Substitutions in a minibinder against a response regulatory domain

The target was a response regulatory domain-containing protein from Alphaproteobacteria.

Target sequence: MSQHAGPVLVVDDDDAVRNSLKFALELEGLSVRLYKGAAEILAEADLPRHGCLVIDDAVAGMDGIELVRQLRQRQIRYPAILITSRANHRLRGKAPCPAFQTVLEKPLQDGRLLDSIHLALATVPADLRETP

Starting binder sequence: GRAALDLRARVGGNTVPLQRLDDPGAIYEMRARRPSEPPAPDRVVRVRLPLDDRAAGVAVLRRDLRRLVADHPNLQPPVERFLEYFAAVVQ

A model of the two together, with the target as the first chain:
């Protein structure tokens, strides 16, 4: 499978989750950057202009929305996928959340995460589409 | 601390980046830290994942990780989380 534009940026404080996603996504031909939490990704000076953000709600809840907001303040508009547990009621489809292109509820069904990532990487933010 | 899994790819005894997954000699090692015992060597599971038969490779990985958990039950939570996310991507 050919590599698409930009890396997948995974934000999760669980070593097992980060390592699993890196291994699996790289097997699918995608490049991956790993972050333990919002502070680490926000501290990185050389974030790529294009990519797909994957946030697990063990970290993300309100922190994930705030992360996306702070990236947008820096003119970084990654399409973002939230992975959420049923325990996080605030995000379970009750309110529109423009911060996330896709919200996936655990347990994850085979193929939905990868399909969502491919969709996100194929989506060019409007401000990038108009730049030569 | 928490039990953790760290996965590596090795070719000929050397650690290589995971994005070079077309190497048929790659051996994937998983290292597990024990959270509360005196220092001991990491536990290593070695898996060879043939790229032309991913289902077989995934089945071997699940089997080997289940064997690791049978010997080290404190690793069950991180192993189950690893497998859940791995299966969500690799079919």
């Amino acid at each position: 499978m050919s590599q698409h534009a930009g890396p997948v940026l995974v934000v999760d404080d669980d070593d097992a989750v980060r390592n699993s996603l890196k291994f699996a996504l790289e097997l699918e031909g995608l490049s991956v950057r790993l972050y333990k939490g919002a502070a680490e990704i926000l501290a990185e000076a050389d974030l790529p202009r294009h990519g797909c953000l994957v946030i697990d709600d063990a970290v993300a809840g309100m922190d994930g929305i705030e992360l996306v907001r702070q990236l947008r303040q820096r003119q970084i508009r990654y399409p973002a996928i939230l992975i959420t547990s049923r325990a996080n009621h605030r995000l379970r489809g009750k309110a529109p959340c423009p911060a996330f292109q896709t919200v996936l509820e655990k347990p994850l069904q085979d193929g939905r995460l990868l399909d969502s990532i491919h969709l996100a990487l194929a989506t060019v933010p409007a401000d990038l589409r108009e730049t030569p | 601390g928490r039990a953790a899994l760290d996965l590596r790819a090795r070719v000929g005894g050397n650690t290589v980046p995971l994005q070079r997954l077309d190497d048929p000699g790659a051996i994937y090692e998983m290292r597990a830290r024990r959270p509360s015992e005196p220092p001991a060597p990491d536990r290593v599971v070695r898996v060879r994942l043939p790229l032309d038969d991913r289902a077989a490779g995934v089945a071997v990985l699940r089997r080997d990780l289940r064997r690791l958990v049978a010997d080290h039950p404190n690793l069950q939570p991180p192993v189950e989380r690893f497998l859940e996310y791995f299966a969500a991507v690799v079919q």

All structures and binding effects here were predicted by computation, and none was measured.

Mutant 1 made three substitutions in the starting binder: R33->H, L49->F and F82->L. R33 had no steady target contact, L49 lay against target L27, and F82, in the second helix, packed on target S20 and formed a backbone hydrogen bond to it. The combination was predicted to impair binding severely, and no reliable pose emerged. Crowding at position 49 or loss of the ring at 82 may have spoiled the fit.

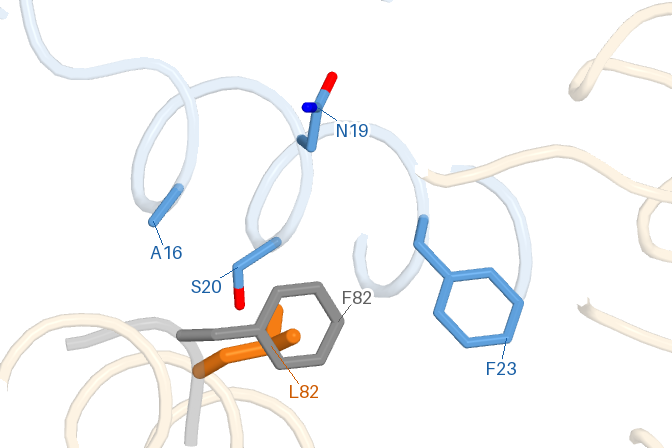
Overlay of F82->L near target N19, S20 and F23, with the old side chain gray, the new one orange and target residues blue. The close-ups each come from a single predicted structure, whose polar contacts are dashed; the text counts only contacts that most of the models share.

Mutant 2 paired L5->Q with Q91->E. L5, in the first strand, made a backbone hydrogen bond to target N19, while the terminal Q91 brushed target D110 and G111. The modelled interaction became much weaker, with no dependable placement. A backbone bond does not require leucine, so one possible cause was repulsion between the new glutamate and target D110.

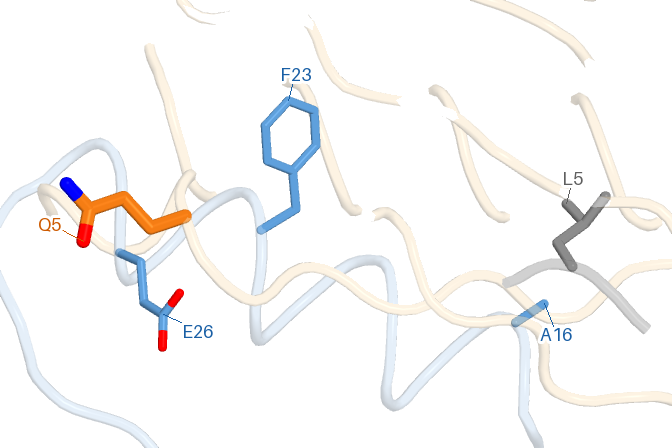
Overlay of L5->Q near target A16, F23 and E26.

Mutant 3 carried A56->R in the first helix and H72->E in a loop, where neither original residue touched the target consistently. The result was a predicted gain, and this became the current lead. The new side chains also stayed off the target, so the contacts did not explain the gain.

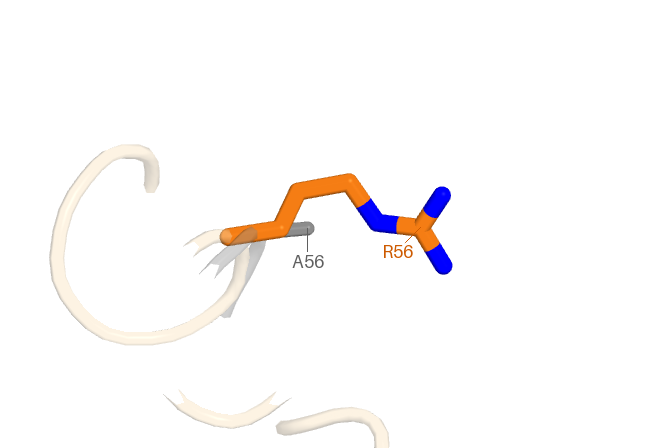
Overlay of A56->R, with no target residue close enough to draw.

Mutant 4 combined L5->Q, G12->E and F86->Y. L5 had its backbone bond to target N19, and G12 had no stable contact. F86, in the second helix, packed against target F23, A24 and L27, with a backbone hydrogen bond to S20. The set was predicted to improve binding greatly and became the current lead.

Y86 kept the phenylalanine's contacts, E12 grazed target N19, and Q5 had no lasting contact. Elsewhere, binder M30 and F82 gained packing on target F23, and binder Y28 on target L27. Binder L7, L18 and L21 lost their packing on target F23, E26 and L27, respectively. This rearrangement may have produced a better fit, but no single substitution could be credited. Q5, also present in mutant 2, was evidently tolerable in this background.

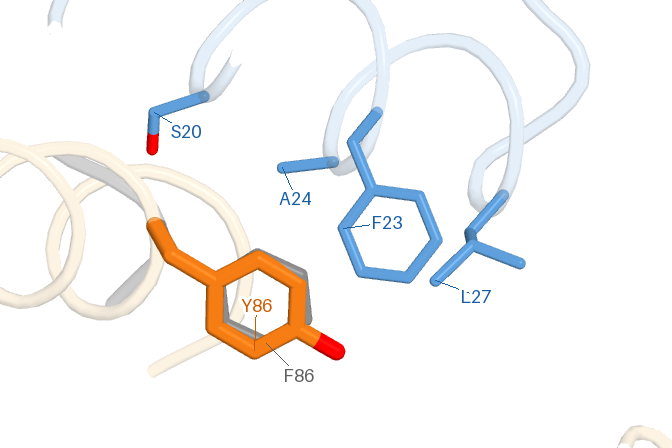
F86->Y beside target S20, F23, A24 and L27.

In mutant 5, E12->V altered the light contact with target N19, and R81->G replaced the helix residue that formed a salt bridge with target D14. A large predicted loss followed, and the complex could not be modelled reliably. Glycine cannot pair with a carboxylate and tends to destabilize helices, which made it a plausible cause, though valine may have contributed.

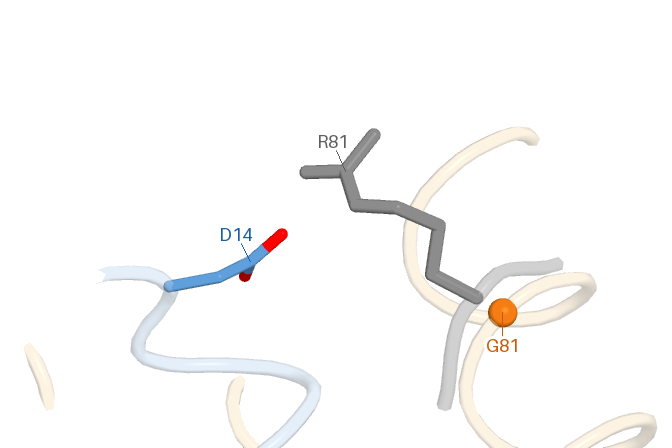
Overlay of R81->G near target D14.

Mutant 6 restored two starting residues through E72->H and Y86->F. E72 was off the interface, whereas Y86 engaged target S20, F23, A24 and L27. The modelled interaction weakened sharply. F86 kept those partners and H72 made no steady contact, but the pose shifted: binder M30 left target F23, and binder V90 settled on target A24. The tyrosine hydroxyl or the charge at 72 may have favored the earlier pose, although the contacts showed no direct role for either.

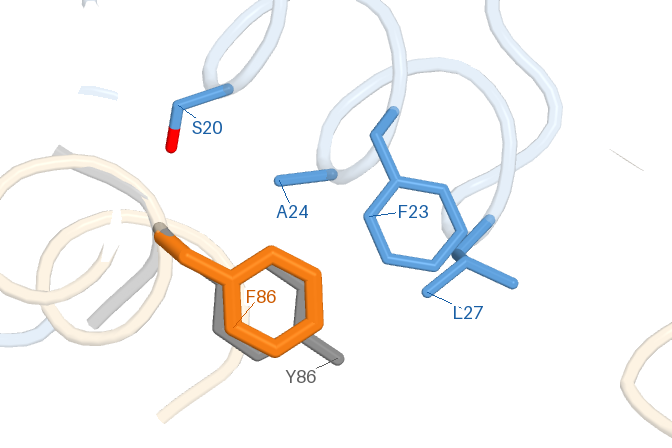
Y86->F beside target S20, F23, A24 and L27.

Mutant 7 introduced Y28->H, D53->G and F82->L. Y28, in the third strand, rested on target F23 and L27, and D53 had no regular partner. F82 packed on target N19, S20 and F23 and kept its backbone bond to S20. Together these were predicted to impair binding badly, leaving no credible pose. Both residues touching target F23 became smaller, which probably left its ring less well covered.

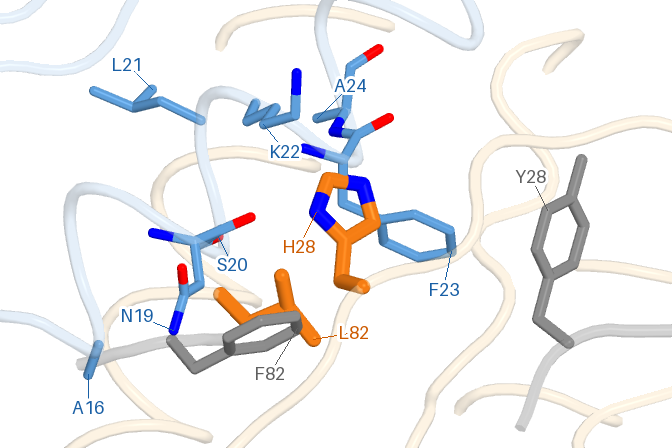
Overlay of Y28->H and F82->L near target N19, S20, K22 and F23.

Mutant 8 changed the same aromatic pair around target F23 with Y28->T and F82->S, and added Q91->K at the terminus that skimmed target D110 and G111. The predicted loss was large, and the binder's placement was uncertain. Small polar side chains offer little surface to a phenyl ring, and any attraction between lysine and target D110 was apparently insufficient to compensate.

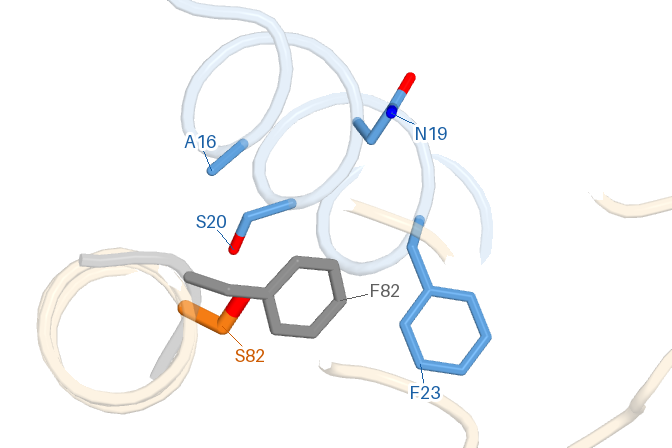
Overlay of F82->S near target N19, S20 and F23.

Mutant 9 contained R54->K and V89->E. R54, in the first helix, formed a salt bridge with target E28, and V89, late in the second, sat against target A24 and L25. The modelled interaction was far weaker and had no well-defined pose. Lysine preserved the charge, albeit with shorter reach, so the likelier problem was a carboxylate facing a nonpolar patch near acidic target E28.

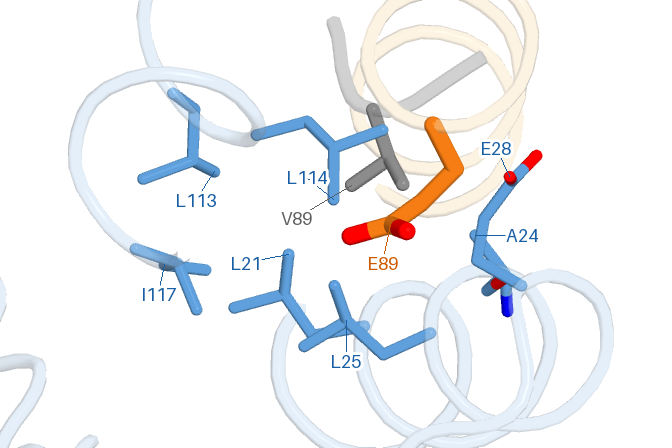
Overlay of V89->E near target A24, L25 and E28.

Mutant 10 placed aromatic residues at two marginal contacts, with E12->Y next to target N19 and P78->F next to target A16. This was predicted to impair binding heavily, and no trustworthy complex resulted. The rings may have been too bulky, but the faint original contacts offered little explanation.

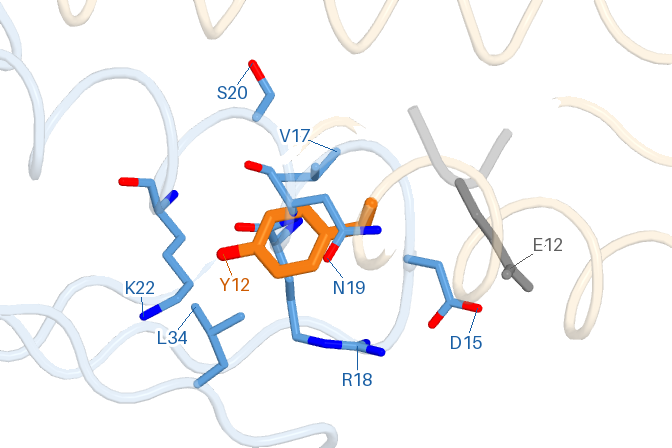
Overlay of E12->Y near target D15, R18, N19 and K22.

Mutant 11 comprised R10->H, R81->E and F82->M. R10 had no persistent contact, R81 paired with target D14, and F82 lay across target N19, S20 and F23. The outcome was a large predicted loss, without a reliable binding mode. Charge reversal probably turned the attraction to target D14 into repulsion, while flexible methionine may have been a poor substitute for a flat ring.

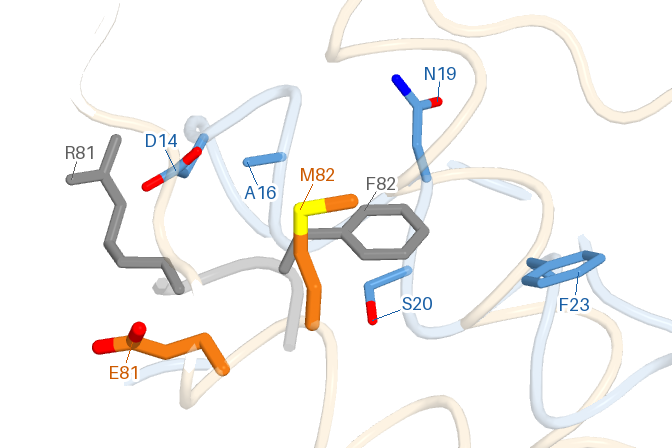
Overlay of R81->E and F82->M near target D14, S20 and F23.

Mutant 12 joined N14->A, at a loop residue that grazed target F23, with Y86->L, at the ring on target F23, A24 and L27. The modelled interaction got much weaker. A14 made no steady contact, and L86 kept the backbone bond to target S20 and the packing on F23 and A24 but no longer reached L27. The pose moved, taking binder M30 and F82 off target F23 and bringing binder V90 onto target A24. Mutant 6 had shown a similar shift, suggesting that tyrosine at 86 helped seat the helix, although both mutants carried a second substitution.

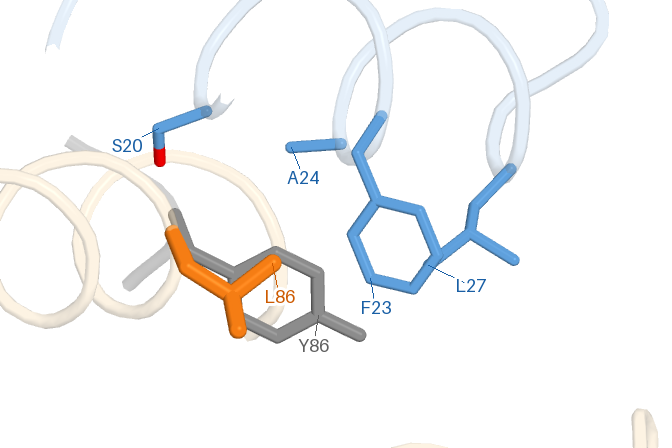
Y86->L beside target S20, F23, A24 and L27.

Mutant 13 had L18->K and Y28->T. L18, in the second strand, had no stable contact in the current lead, while Y28 covered target F23 and L27. The pair was predicted to impair binding strongly and gave no dependable pose. Threonine was probably too short to replace the ring, and lysine may have disturbed the nonpolar surface of the binder's sheet.

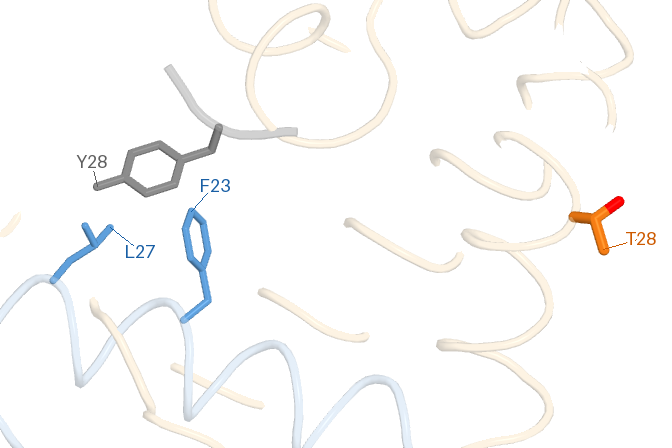
Overlay of Y28->T near target F23 and L27.

Mutant 14 altered the second helix with R81->E, at the salt bridge to target D14, and A88->I, at a contact with target L108. A steep predicted loss resulted, with the pose unresolved. Like charges may again have repelled each other, and branched isoleucine may not have fitted where alanine did.

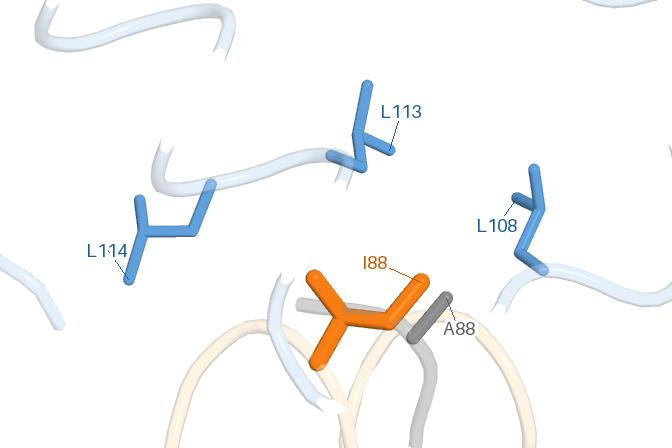
Overlay of A88->I near target L108, L113 and L114.

Mutant 15 brought together Q5->I, Y28->H and Q76->S. Only Y28, on target F23 and L27, had steady contacts beforehand. The modelled interaction weakened greatly, and no convincing placement was found. Y28 was therefore the natural suspect, since histidine is smaller and more polar, but its effect was not isolated.

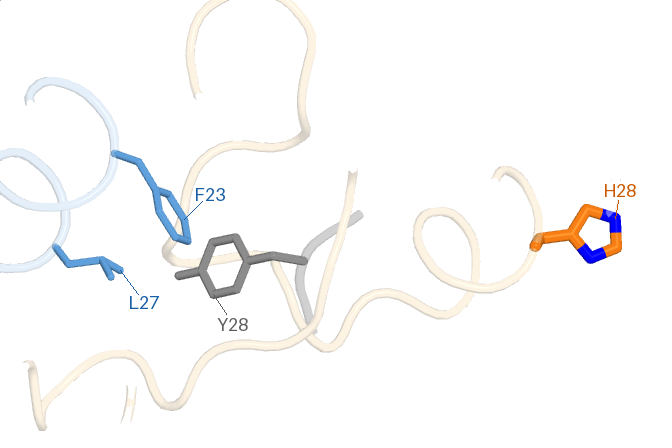
Overlay of Y28->H near target F23 and L27.

Mutant 16 combined R54->L, at the salt bridge with target E28, and P78->Q, at a glancing contact with target A16. These were predicted to impair binding severely, leaving the arrangement of the complex uncertain. Leucine could not maintain the charge pair, and removing proline may have altered the early part of the second helix.

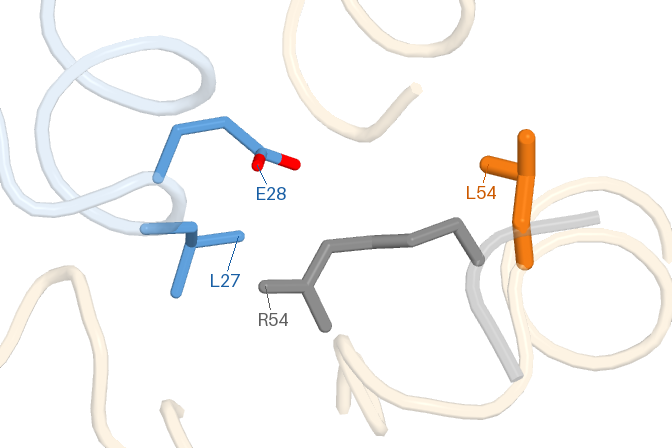
Overlay of R54->L near target L27 and E28.

Mutant 17 carried Q5->L, restoring the starting residue, and R33->E in a loop. Neither Q5 nor R33 had a steady target contact. The modelled interaction got stronger, and this became the current lead.

L5 now packed on target F23 and L27, while E33 stayed off the target. Binder L7 regained target F23 as binder M30 lost it, and binder Y28 traded target L27 for packing on K22 and a hydrogen bond to E26. Extra nonpolar cover from leucine was a plausible reason, though E33 could have helped indirectly. Isoleucine had accompanied a loss in mutant 15, but Y28 had also been replaced there.

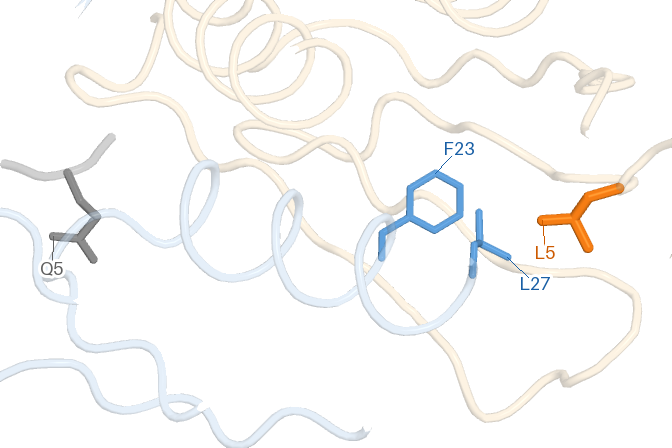
Overlay of Q5->L near target F23 and L27.

Mutant 18 consisted of L7->I, E84->V and Q91->N. L7 packed on target F23, E84 lightly touched target P107, and Q91 brushed target D110 and G111. The set gave a large predicted loss and no reliable pose. Branching near the backbone may have hindered packing at position 7 or destabilized the helix at 84.

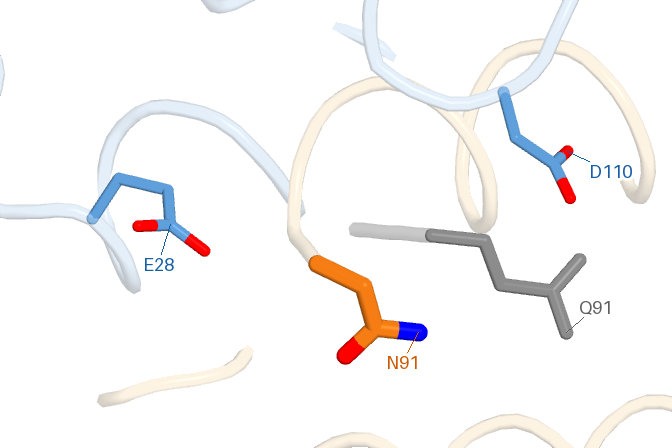
Overlay of Q91->N near target E28 and D110.

Mutant 17 was the best design overall, with a confidently modelled interface and a large predicted gain over the start. It retained G12->E, R33->E, A56->R, H72->E and F86->Y.

Final binder sequence: GRAALDLRARVEGNTVPLQRLDDPGAIYEMRAERPSEPPAPDRVVRVRLPLDDRARGVAVLRRDLRRLVADEPNLQPPVERFLEYYAAVVQ

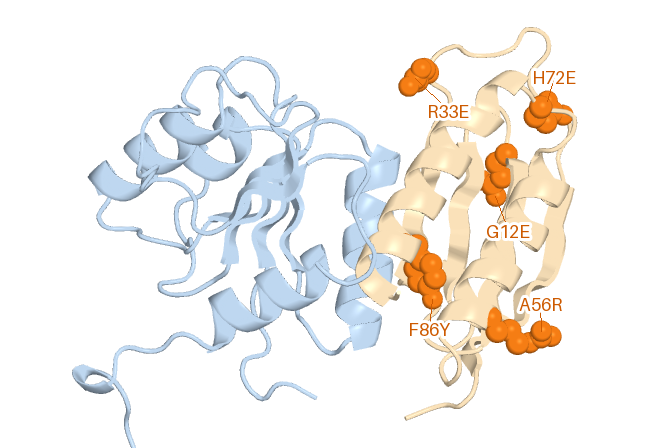
The final complex, with the target pale blue, the binder pale orange and side chains that differ from the start as orange spheres.

Overall, the predictions favored broad, mostly nonpolar packing around target F23, supplied by binder L5, L7, L18, R20, Y28, L49, F82 and Y86. Tyrosine at 28 and 86 and phenylalanine at 82 appeared to suit this surface best. Further along the second helix, they favored compact nonpolar residues, with binder A88 against target L108 and binder V89 against target A24 and L25. Binder Y85, which was never varied, packed on target V17 and L21 and hydrogen-bonded to target D56.

Around this patch, the predictions favored arginines facing the target's acidic residues: binder R81 with target D14, R54 with target E28 and R31 with target D15. They disfavored mutants that shrank the aromatic residues, removed or reversed the charge at 54 or 81, put charge at 89, or added bulk at 12, 78 or 88. Every mutant carried several substitutions, so these position-by-position preferences remained inferences.